Interviewer: The target is FAD:protein FMN transferase from Actinomycetes: MGTVASIAGPVPEAALDEIRAAWGQLEERFSLYRDDSEASRLARHELPLTRASAEMRDAYALAQTWRADTEGAFSPQRPDGVIDLAGIVKSLAIAAAGQIIDAHGVSHWCVNFGGDLLARTDETARPWVAGIVDPDDRSRLFTQFRLSAAHPALATSGIAERGDHVWRIGTWDADEDPFVQVSVAGPDIVTADVLATAILSGGRPTLELATRRWPIEVIAVSRSGQVYATAAFRAAA

The starting minibinder is: MKKVKTVFLKVNGKPFKAVLEKDPGQNYVKISIEPLDDDDDDPELKQKVLQIILNFLGKFFDDDDDDDVEIEIDEFDLD

Backbone model:
């Protein structure tokens, strides 16, 4: 599935312009696909982290906190040593868009970036419903999740979408029936995105850790089609 | 300690077996869904069965019931 961004709700053009500018700045700083980005210069050792922008250092510090909190299941560092913040930058972009929309006084909106969602629901409007794509057929929904004030964010991580940068840790192997897709609904998009990635990478031990420690709802699917879901998970009717 | 619930249900006339497993202290449930007829290649129907199970998930474990309890759910007609 390609990376598609959409914004729903009565969002004024001025807010959309601010979002485009904010997303452009994030791309200029963090994209490893741009030769001139700060991230690329760090990867080539042309810029030390100690001289990087405050935004880069803050994002790195945040990612390292998540590495510690997930006991290594989420990491901003690839096995080859390269700093890769892609696992957090998308959720930062979504969060920035939400903050901009809120600042313009809009109380009912949904930002969707590649299937990761953040929403604010007006109490008088229908709740936003997030679709979770079938891991075996992306043209089909596997299930749905109703976003709420307690769980305004949903992020999905999958082997098919992230196969080239997902590292498996712990004791898993082909015989352990690893997760192939994890969706996390959470209190904010960074938490949801990080924990979806962490659970996908860390497997059932990380699922156990995450569901104990954060106020999240999870649905995870294994290679054999086995489903794991939090007891309070509720699919949209 | 481990709680296991077995659910039998019919959706659109086709029978399914769902096994729900929850270890003590965990906030998640392992869900296994199996069609009982050999005419079982309907992923949309299996998805509907999953949605039904998810809607009742909390009720299966709210009451601190016996571990190996079979629960029968009446037939659902889904449009």
């Amino acid at each position: 599935m390609g990376t598609v961004a959409s914004i729903a709700g009565p969002v004024p053009e001025a807010a959309l312009d601010e979002i485009r500018a904010a997303w452009g700045q994030l791309e200029e700083r963090f994209s490893l696909y741009r030769d001139d980005s700060e991230a690329s210069r760090l990867a080539r050792h042309e810029l030390p982290l100690t001289r990087a922008s405050a935004e880069m250092r803050d994002a790195y510090a945040l990612a390292q906190t998540w590495r510690a909190d997930t006991e290594g299941a989420f990491s901003p560092q690839r096995p080859d040593g390269v700093i890769d913040l892609a696992g957090i930058v998308k959720s930062l972009a979504i969060a920035a868009a939400g903050q901009i929309i809120d600042a313009h006084g809009v109380s009912h909106w949904c930002v969707n970036f590649g299937g990761d969602l953040l929403a604010r629901t007006d109490e008088t409007a229908r709740p936003w419903v997030a679709g979770i794509v079938d891991p075996d057929d992306r043209s089909r929904l596997f299930t749905q999740f109703r976003l709420s004030a307690a769980h305004p964010a949903l992020a999905t991580s999958g082997i098919a979408e992230r196969g080239d940068h997902v590292w498996r840790i712990g004791t898993w192997d082909a015989d352990e029936d690893p997760f192939v897709q994890v969706s996390v609904a959470g209190p904010d998009i960074v938490t949801a995105d990080v924990l979806a990635t962490a659970i996908l990478s860390g497997g059932r031990p990380t699922l156990e850790l995450a569901t104990r420690r954060w106020p999240i709802e999870v649905i995870a699917v294994s290679r054999s089609g086995q489903v794991y879901a939090t007891a309070a998970f509720r699919a949209a009717a | 300690m481990k709680k296991v619930k077995t659910v039998f249900l019919k959706v659109n006339g086709k029978p399914f077996k769902a096994v729900l497993e929850k270890d003590p202290g965990q906030n998640y449930v392992k869900i296994s869904i199996e069609p009982l007829d050999d005419d079982d290649d309907d992923p949309e129907l299996k998805q509907k069965v999953l949605q039904i199970i998810l809607n009742f998930l909390g009720k299966f474990f709210d009451d601190d019931d016996d571990d190996d309890v079979e629960i029968e759910i009446d037939e659902f007609d889904l449009d």

Every structure and outcome here is a computed prediction, not a measurement.

The first design is Y28W+K30Q. On the binder's third strand, Y28 rests against target L207, E208, Y228 and T230, and K30 against target Q226 and Y228. What happens?

Designer: Predicted affinity is about the same, so the starting design remains the template, the best so far. W28 keeps most of those contacts and hydrogen-bonds to target E208, while Q30 bonds to target Q226. One large ring seems able to replace another.

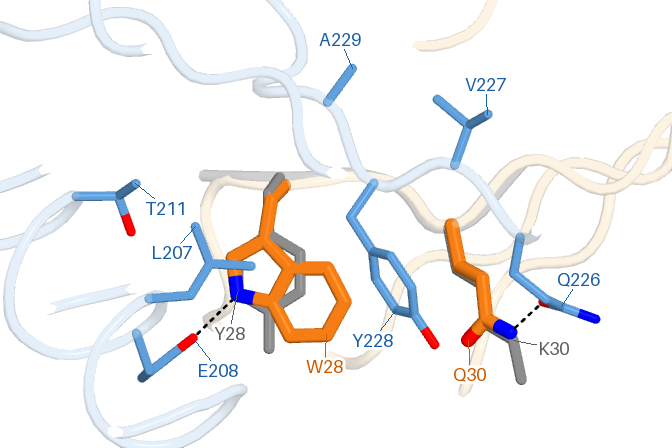
Y28W+K30Q near target L207, E208, Q226 and Y228, with old side chains gray, new ones orange and target residues blue. Here and below, any dashes link polar atoms that lie close in one sampled model; only those that persist from model to model count as bonds in the text.

Interviewer: What about I31N+N55F? Binder I31 lies against target V227 and makes backbone hydrogen bonds to it and Q226. N55, on the binder's first helix, grazes target A235.

Designer: That gives a predicted loss, with no reliable pose. Asparagine may be too polar beside the target's valine, though N55F could also be responsible.

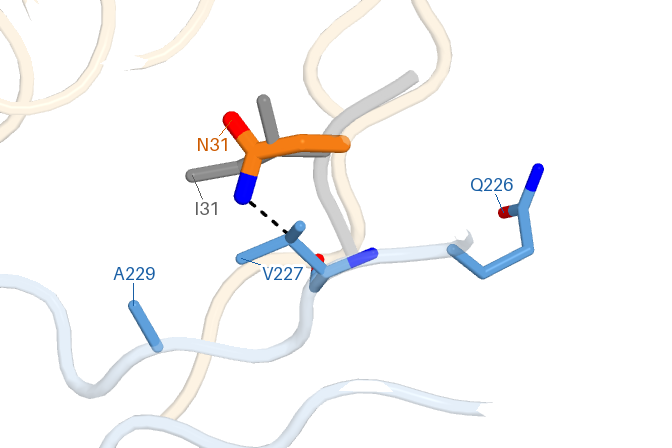
I31N beside target Q226, V227 and A229.

Interviewer: Y28R+P43M replaces the tyrosine on target L207 and Y228, and a helix proline just reaching target R140. How does it fare?

Designer: Predicted affinity is far lower. The pose is uncertain, but arginine may be a poor stand-in for a ring on that partly nonpolar surface.

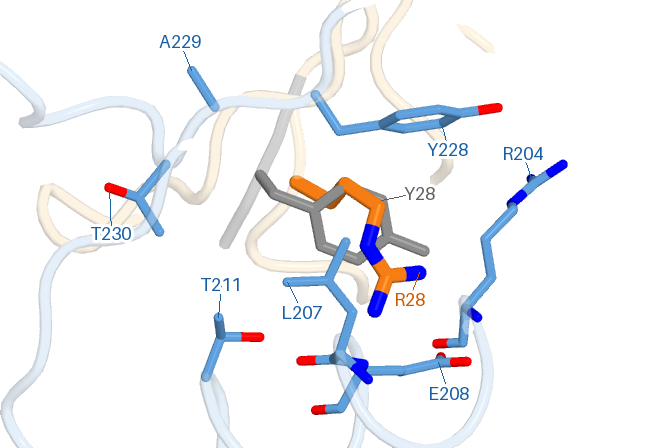
Y28R overlaid on the template's pose, near target L207, E208 and Y228.

Interviewer: And I31V+L50R? I31 meets target V227, and L50, on the helix, meets target F142.

Designer: The prediction hardly moves, and the template stays. V31 preserves the strand contacts, while R50 lies against target F142 and bonds to its backbone. Arginine's long stem probably does leucine's job.

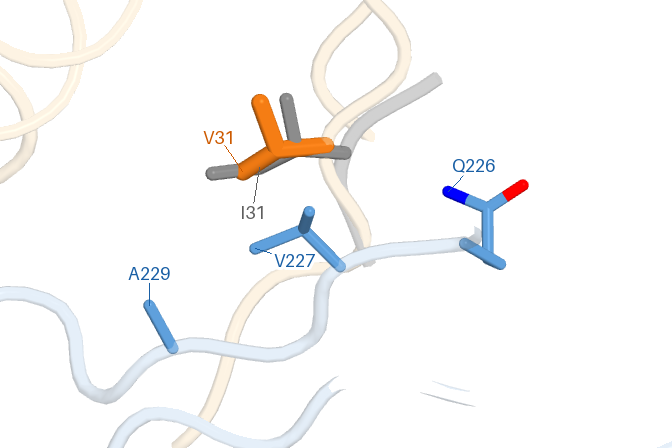
I31V beside target Q226, V227 and A229.

Interviewer: I31R+L57I changes the same neighbor of target V227, plus a helix leucine touching target A231. What follows?

Designer: A predicted loss, without a trustworthy pose. A charge beside the target's valine is a plausible cause, but the two substitutions aren't separated.

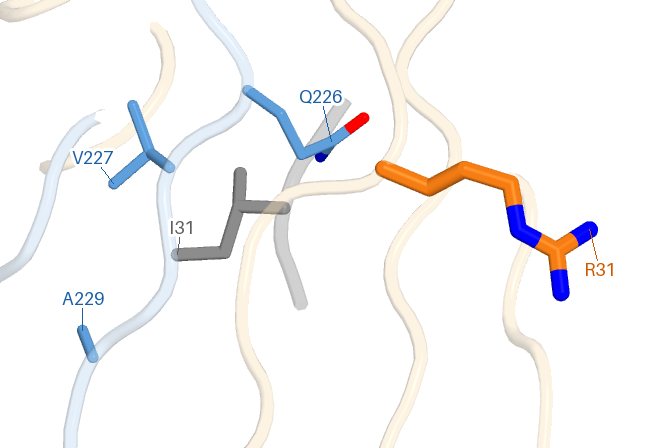
I31R overlaid on the template's pose, near target V227 and A229.

Interviewer: In L54E+L57K, the old leucines touch target F233 and A235, and target A231, respectively. What is the result?

Designer: Predicted affinity is lower, and the binder can't be placed reliably. I suspect the cost of burying glutamate against nonpolar residues.

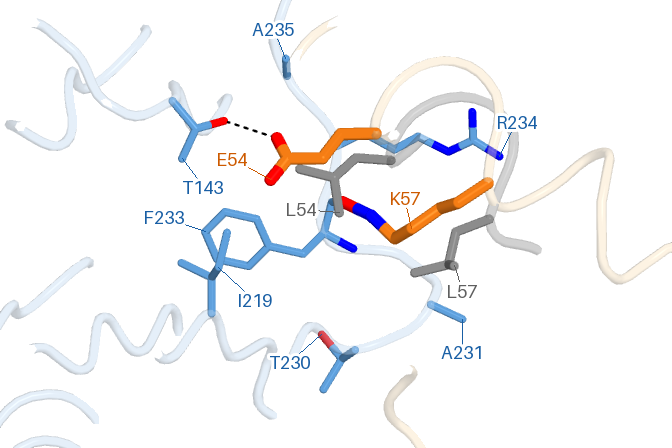
L54E+L57K near target A231, F233 and A235.

Interviewer: How about S32Y+L57H? On the strand, S32 hydrogen-bonds to target Q226, while L57 sits on target A231.

Designer: There is no clear predicted change, so neither is kept. Y32 trades its bond for packing. H57 touches target A231 and F233 and bonds to the backbone of T230 and A231, suggesting that polar groups can find partners here.

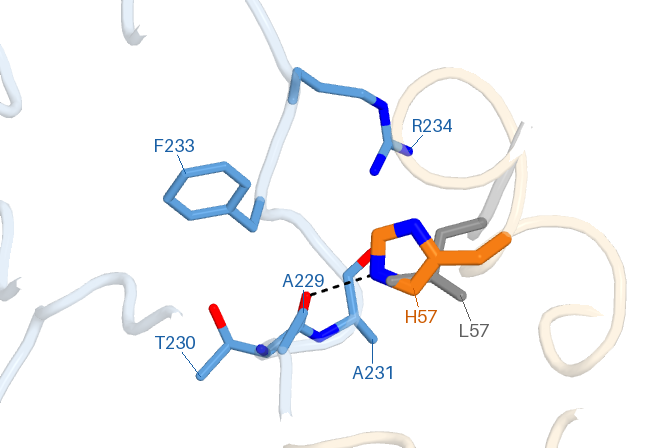
L57H near target T230, A231 and F233.

Interviewer: And P43W+L57T, where the old residues skim target R140 and contact target A231?

Designer: Predicted affinity is level, leaving the template in place. W43 leans on target D134 and R140, T57 bonds to the backbone of target A231, and binder Q51 bonds to target T143. More contacts need not mean a better prediction.

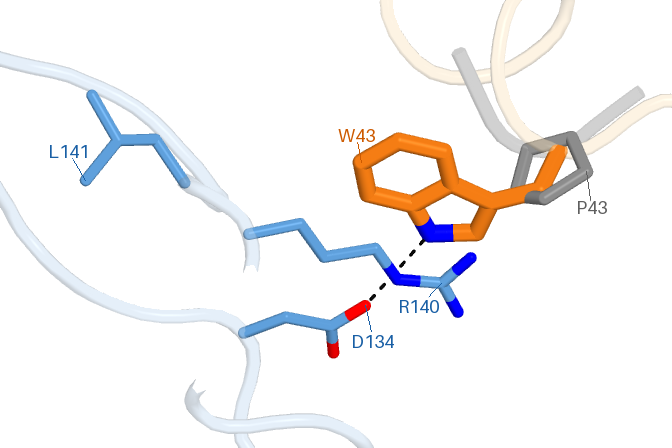
P43W near target D134, R140 and L141.

Interviewer: K30L+N55Y alters the lysine lying across target Q226 and Y228 and the asparagine near target A235. What does that do?

Designer: It brings a predicted loss and no dependable pose. Leucine may suit those polar groups poorly, or a ring may crowd position 55, which would also fit the N55F design.

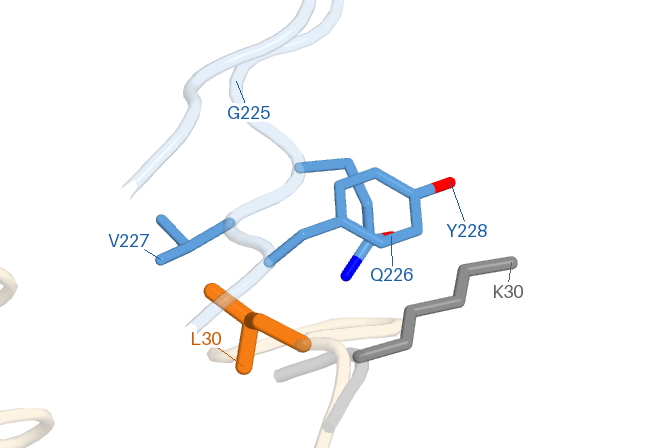
K30L overlaid on the template's pose, near target Q226 and Y228.

Interviewer: What of P43S+L50H, with P43 at the edge of target R140 and L50 against target F142?

Designer: Predicted affinity holds steady, as does the template. S43 stays peripheral, H50 touches target F142 and V227, and binder Q51 bonds to the F142 backbone. Position 50 appears tolerant.

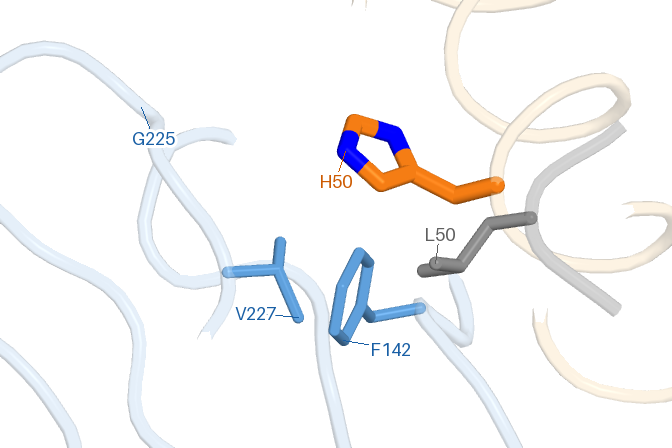
L50H near target F142 and V227.

Interviewer: I31L+P43Y again changes the residues facing target V227 and R140. How does it compare?

Designer: It is a predicted tie and isn't carried forward. L31 keeps the pairing with target V227 and Y43 bonds to target D134, but binder positions 31 and 32 lose their bonds to target Q226. These effects may cancel.

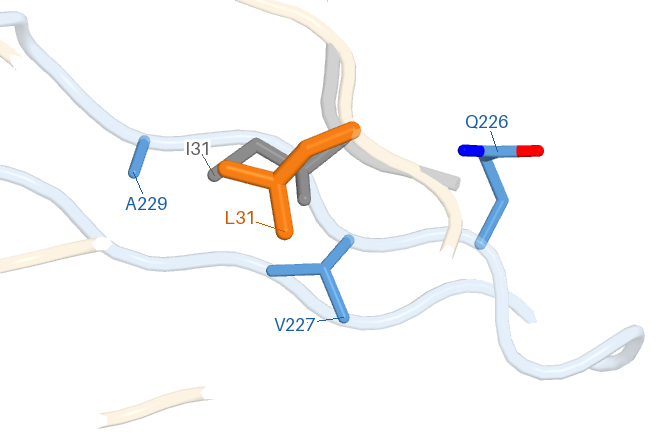
I31L beside target Q226, V227 and A229.

Interviewer: And Y28L+L54W? Y28 covers the patch around target Y228, and L54 meets target F233 and A235.

Designer: Predicted affinity falls. With no reliable pose, I can only infer that leucine covers too little of its patch, or that tryptophan is too bulky for its site.

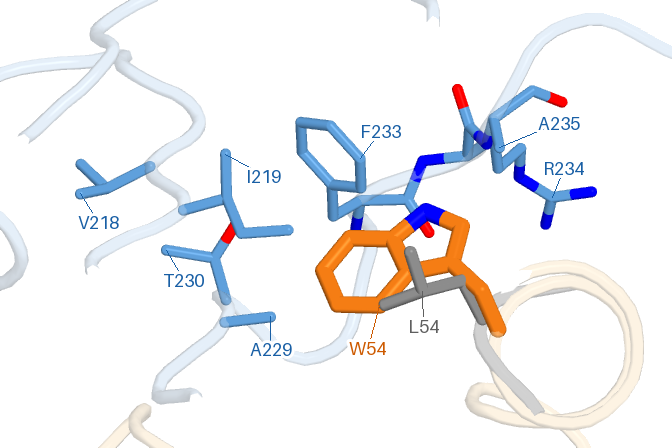
L54W overlaid on the template's pose, near target I219, F233 and A235.

Interviewer: Consider N27K+Q47Y. In a binder loop, N27 bonds to the backbone of target T211 and A231. On the helix, Q47 touches target F142.

Designer: This is a predicted gain and becomes the template. K27 rests on target T211 without those bonds, Y47 sits on target F142, and binder L54 slips off target F233. Ring-to-ring packing may help, but the contacts don't clearly explain the gain.

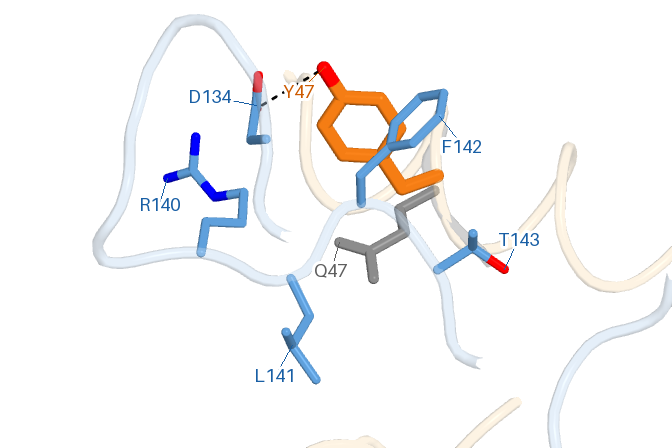
Q47Y near target D134, R140 and F142.

Interviewer: What does I31F+Q51N do? In this template, I31 pairs with target V227, and Q51, on the helix, touches target A235.

Designer: Predicted affinity is higher, and both are kept. F31 holds the pairing, N51 adds a hydrogen bond to target T143, and binder L54 gains target T143 and F233, although binder S32 loses its bond to target Q226. The helix may be better seated.

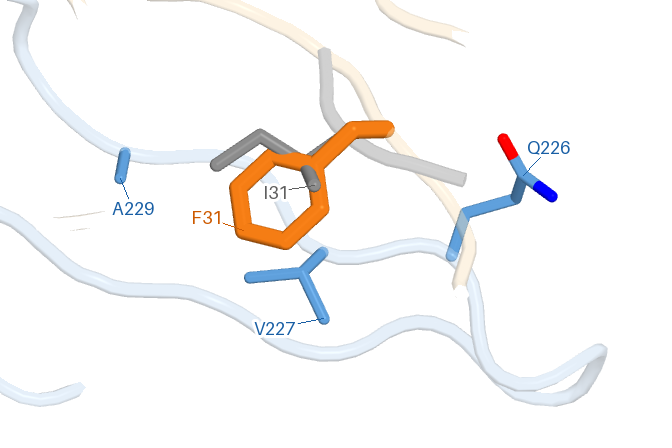
I31F beside target Q226, V227 and A229.

Interviewer: And L54Y+L57K? L54 now lies among target T143, I219, F233 and A235, and L57 against target A229 and A231.

Designer: The pair yields a predicted loss. Y54 exchanges target F233 for R234, while K57 bonds to the backbone of target T230 and F233 but leaves A231. Every design replacing L54 has fared worse, suggesting that leucine's size and nonpolar character fit there.

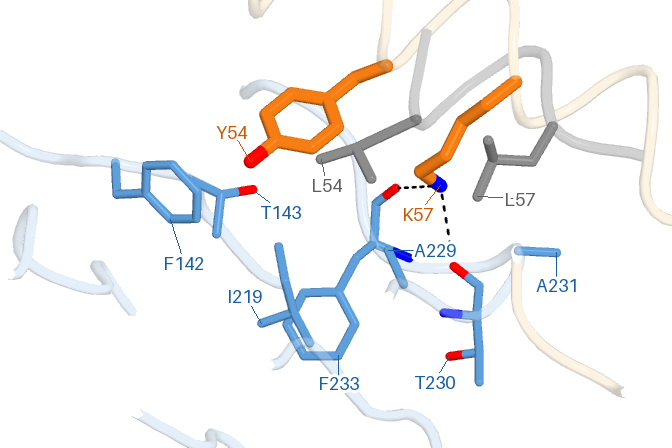
L54Y+L57K near target T143, I219, T230 and F233.

Interviewer: In P43K+G58E, P43 contacts target R140, and G58, further along the helix, scarcely reaches target A231. What comes of it?

Designer: A predicted gain, making a new template. K43 forms salt bridges with target D134 and D137, E58 with target R234, and binder E44 with target R140. Matching charges at both ends of the helix is the likely reason.

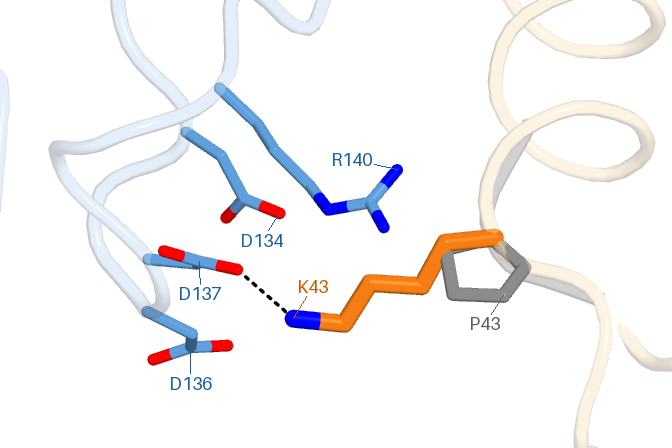
P43K near target D134, D137 and R140.

Interviewer: How about K30Q+L57K? K30 still lies on target Q226 and Y228, and L57 on target A229 and A231.

Designer: Predicted affinity rises, and both join the template. Q30 hydrogen-bonds to target R204, Q226 and Y228. K57 keeps leucine's contacts and bonds to the backbone of target T230, A231 and F233. Since L54 is intact here, its replacement probably explains the earlier losses with L57K.

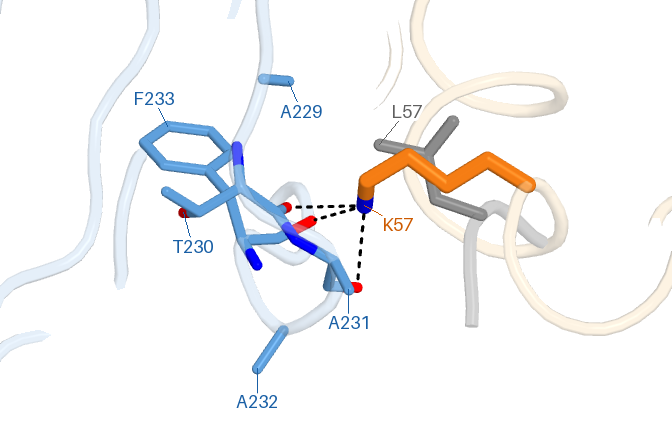
L57K near target T230, A231 and F233.

Interviewer: And Y28Q+N51L? Y28 covers target L207, Y228 and T230 and bonds to E208. N51 bonds to target T143 and touches A235.

Designer: That is a large predicted loss, so the template stands. Q28 retains only target L207, and L51 only target A235. Binder K43 also loses its salt bridges, and binder Y47 its bond to target D134. Removing the ring and the T143 bond together may unsettle the whole interface.

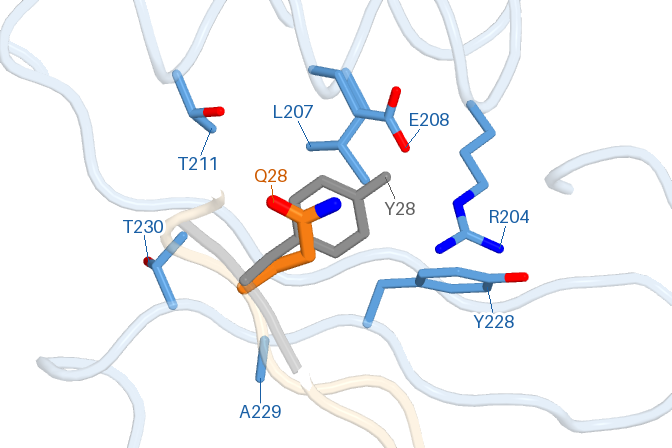
Y28Q near target L207, E208, Y228 and T230.

Interviewer: Which design is best overall?

Designer: The one carrying N27K+K30Q+I31F+P43K+Q47Y+Q51N+L57K+G58E, with a confidently modelled interface and a large predicted gain over the start: MKKVKTVFLKVNGKPFKAVLEKDPGQKYVQFSIEPLDDDDDDKELKYKVLNIILNFKEKFFDDDDDDDVEIEIDEFDLD

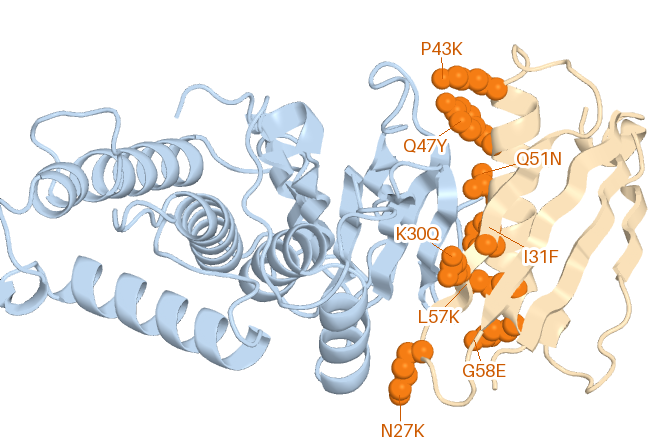
The final complex, with the target pale blue, the binder pale orange and side chains that differ from the start as orange spheres.

Interviewer: What does this target want from a binder?

Designer: The substitutions come in pairs, so individual preferences are inferred. The predictions favor a binder strand whose positions 29 and 31 pair with the backbone of target A229 and V227. It carries an aromatic ring at 28, a long polar side chain such as glutamine at 30, and a nonpolar one at 31.

On the binder's helix, they favor Y47 against target F142, N51 bonding to target T143, and leucine at 54 against target I219 and F233. Around those, lysine at 57 reaches the target's backbone, and K43 and E44 complement the charged loop holding target D134, D137 and R140. Position 50 is more forgiving.

The predictions argue against losing the ring at 28, putting polar or charged residues at 31, and placing a charge or a large ring at 54. Less clearly, they also disfavor rings at 55 and leucine at 30 or 51.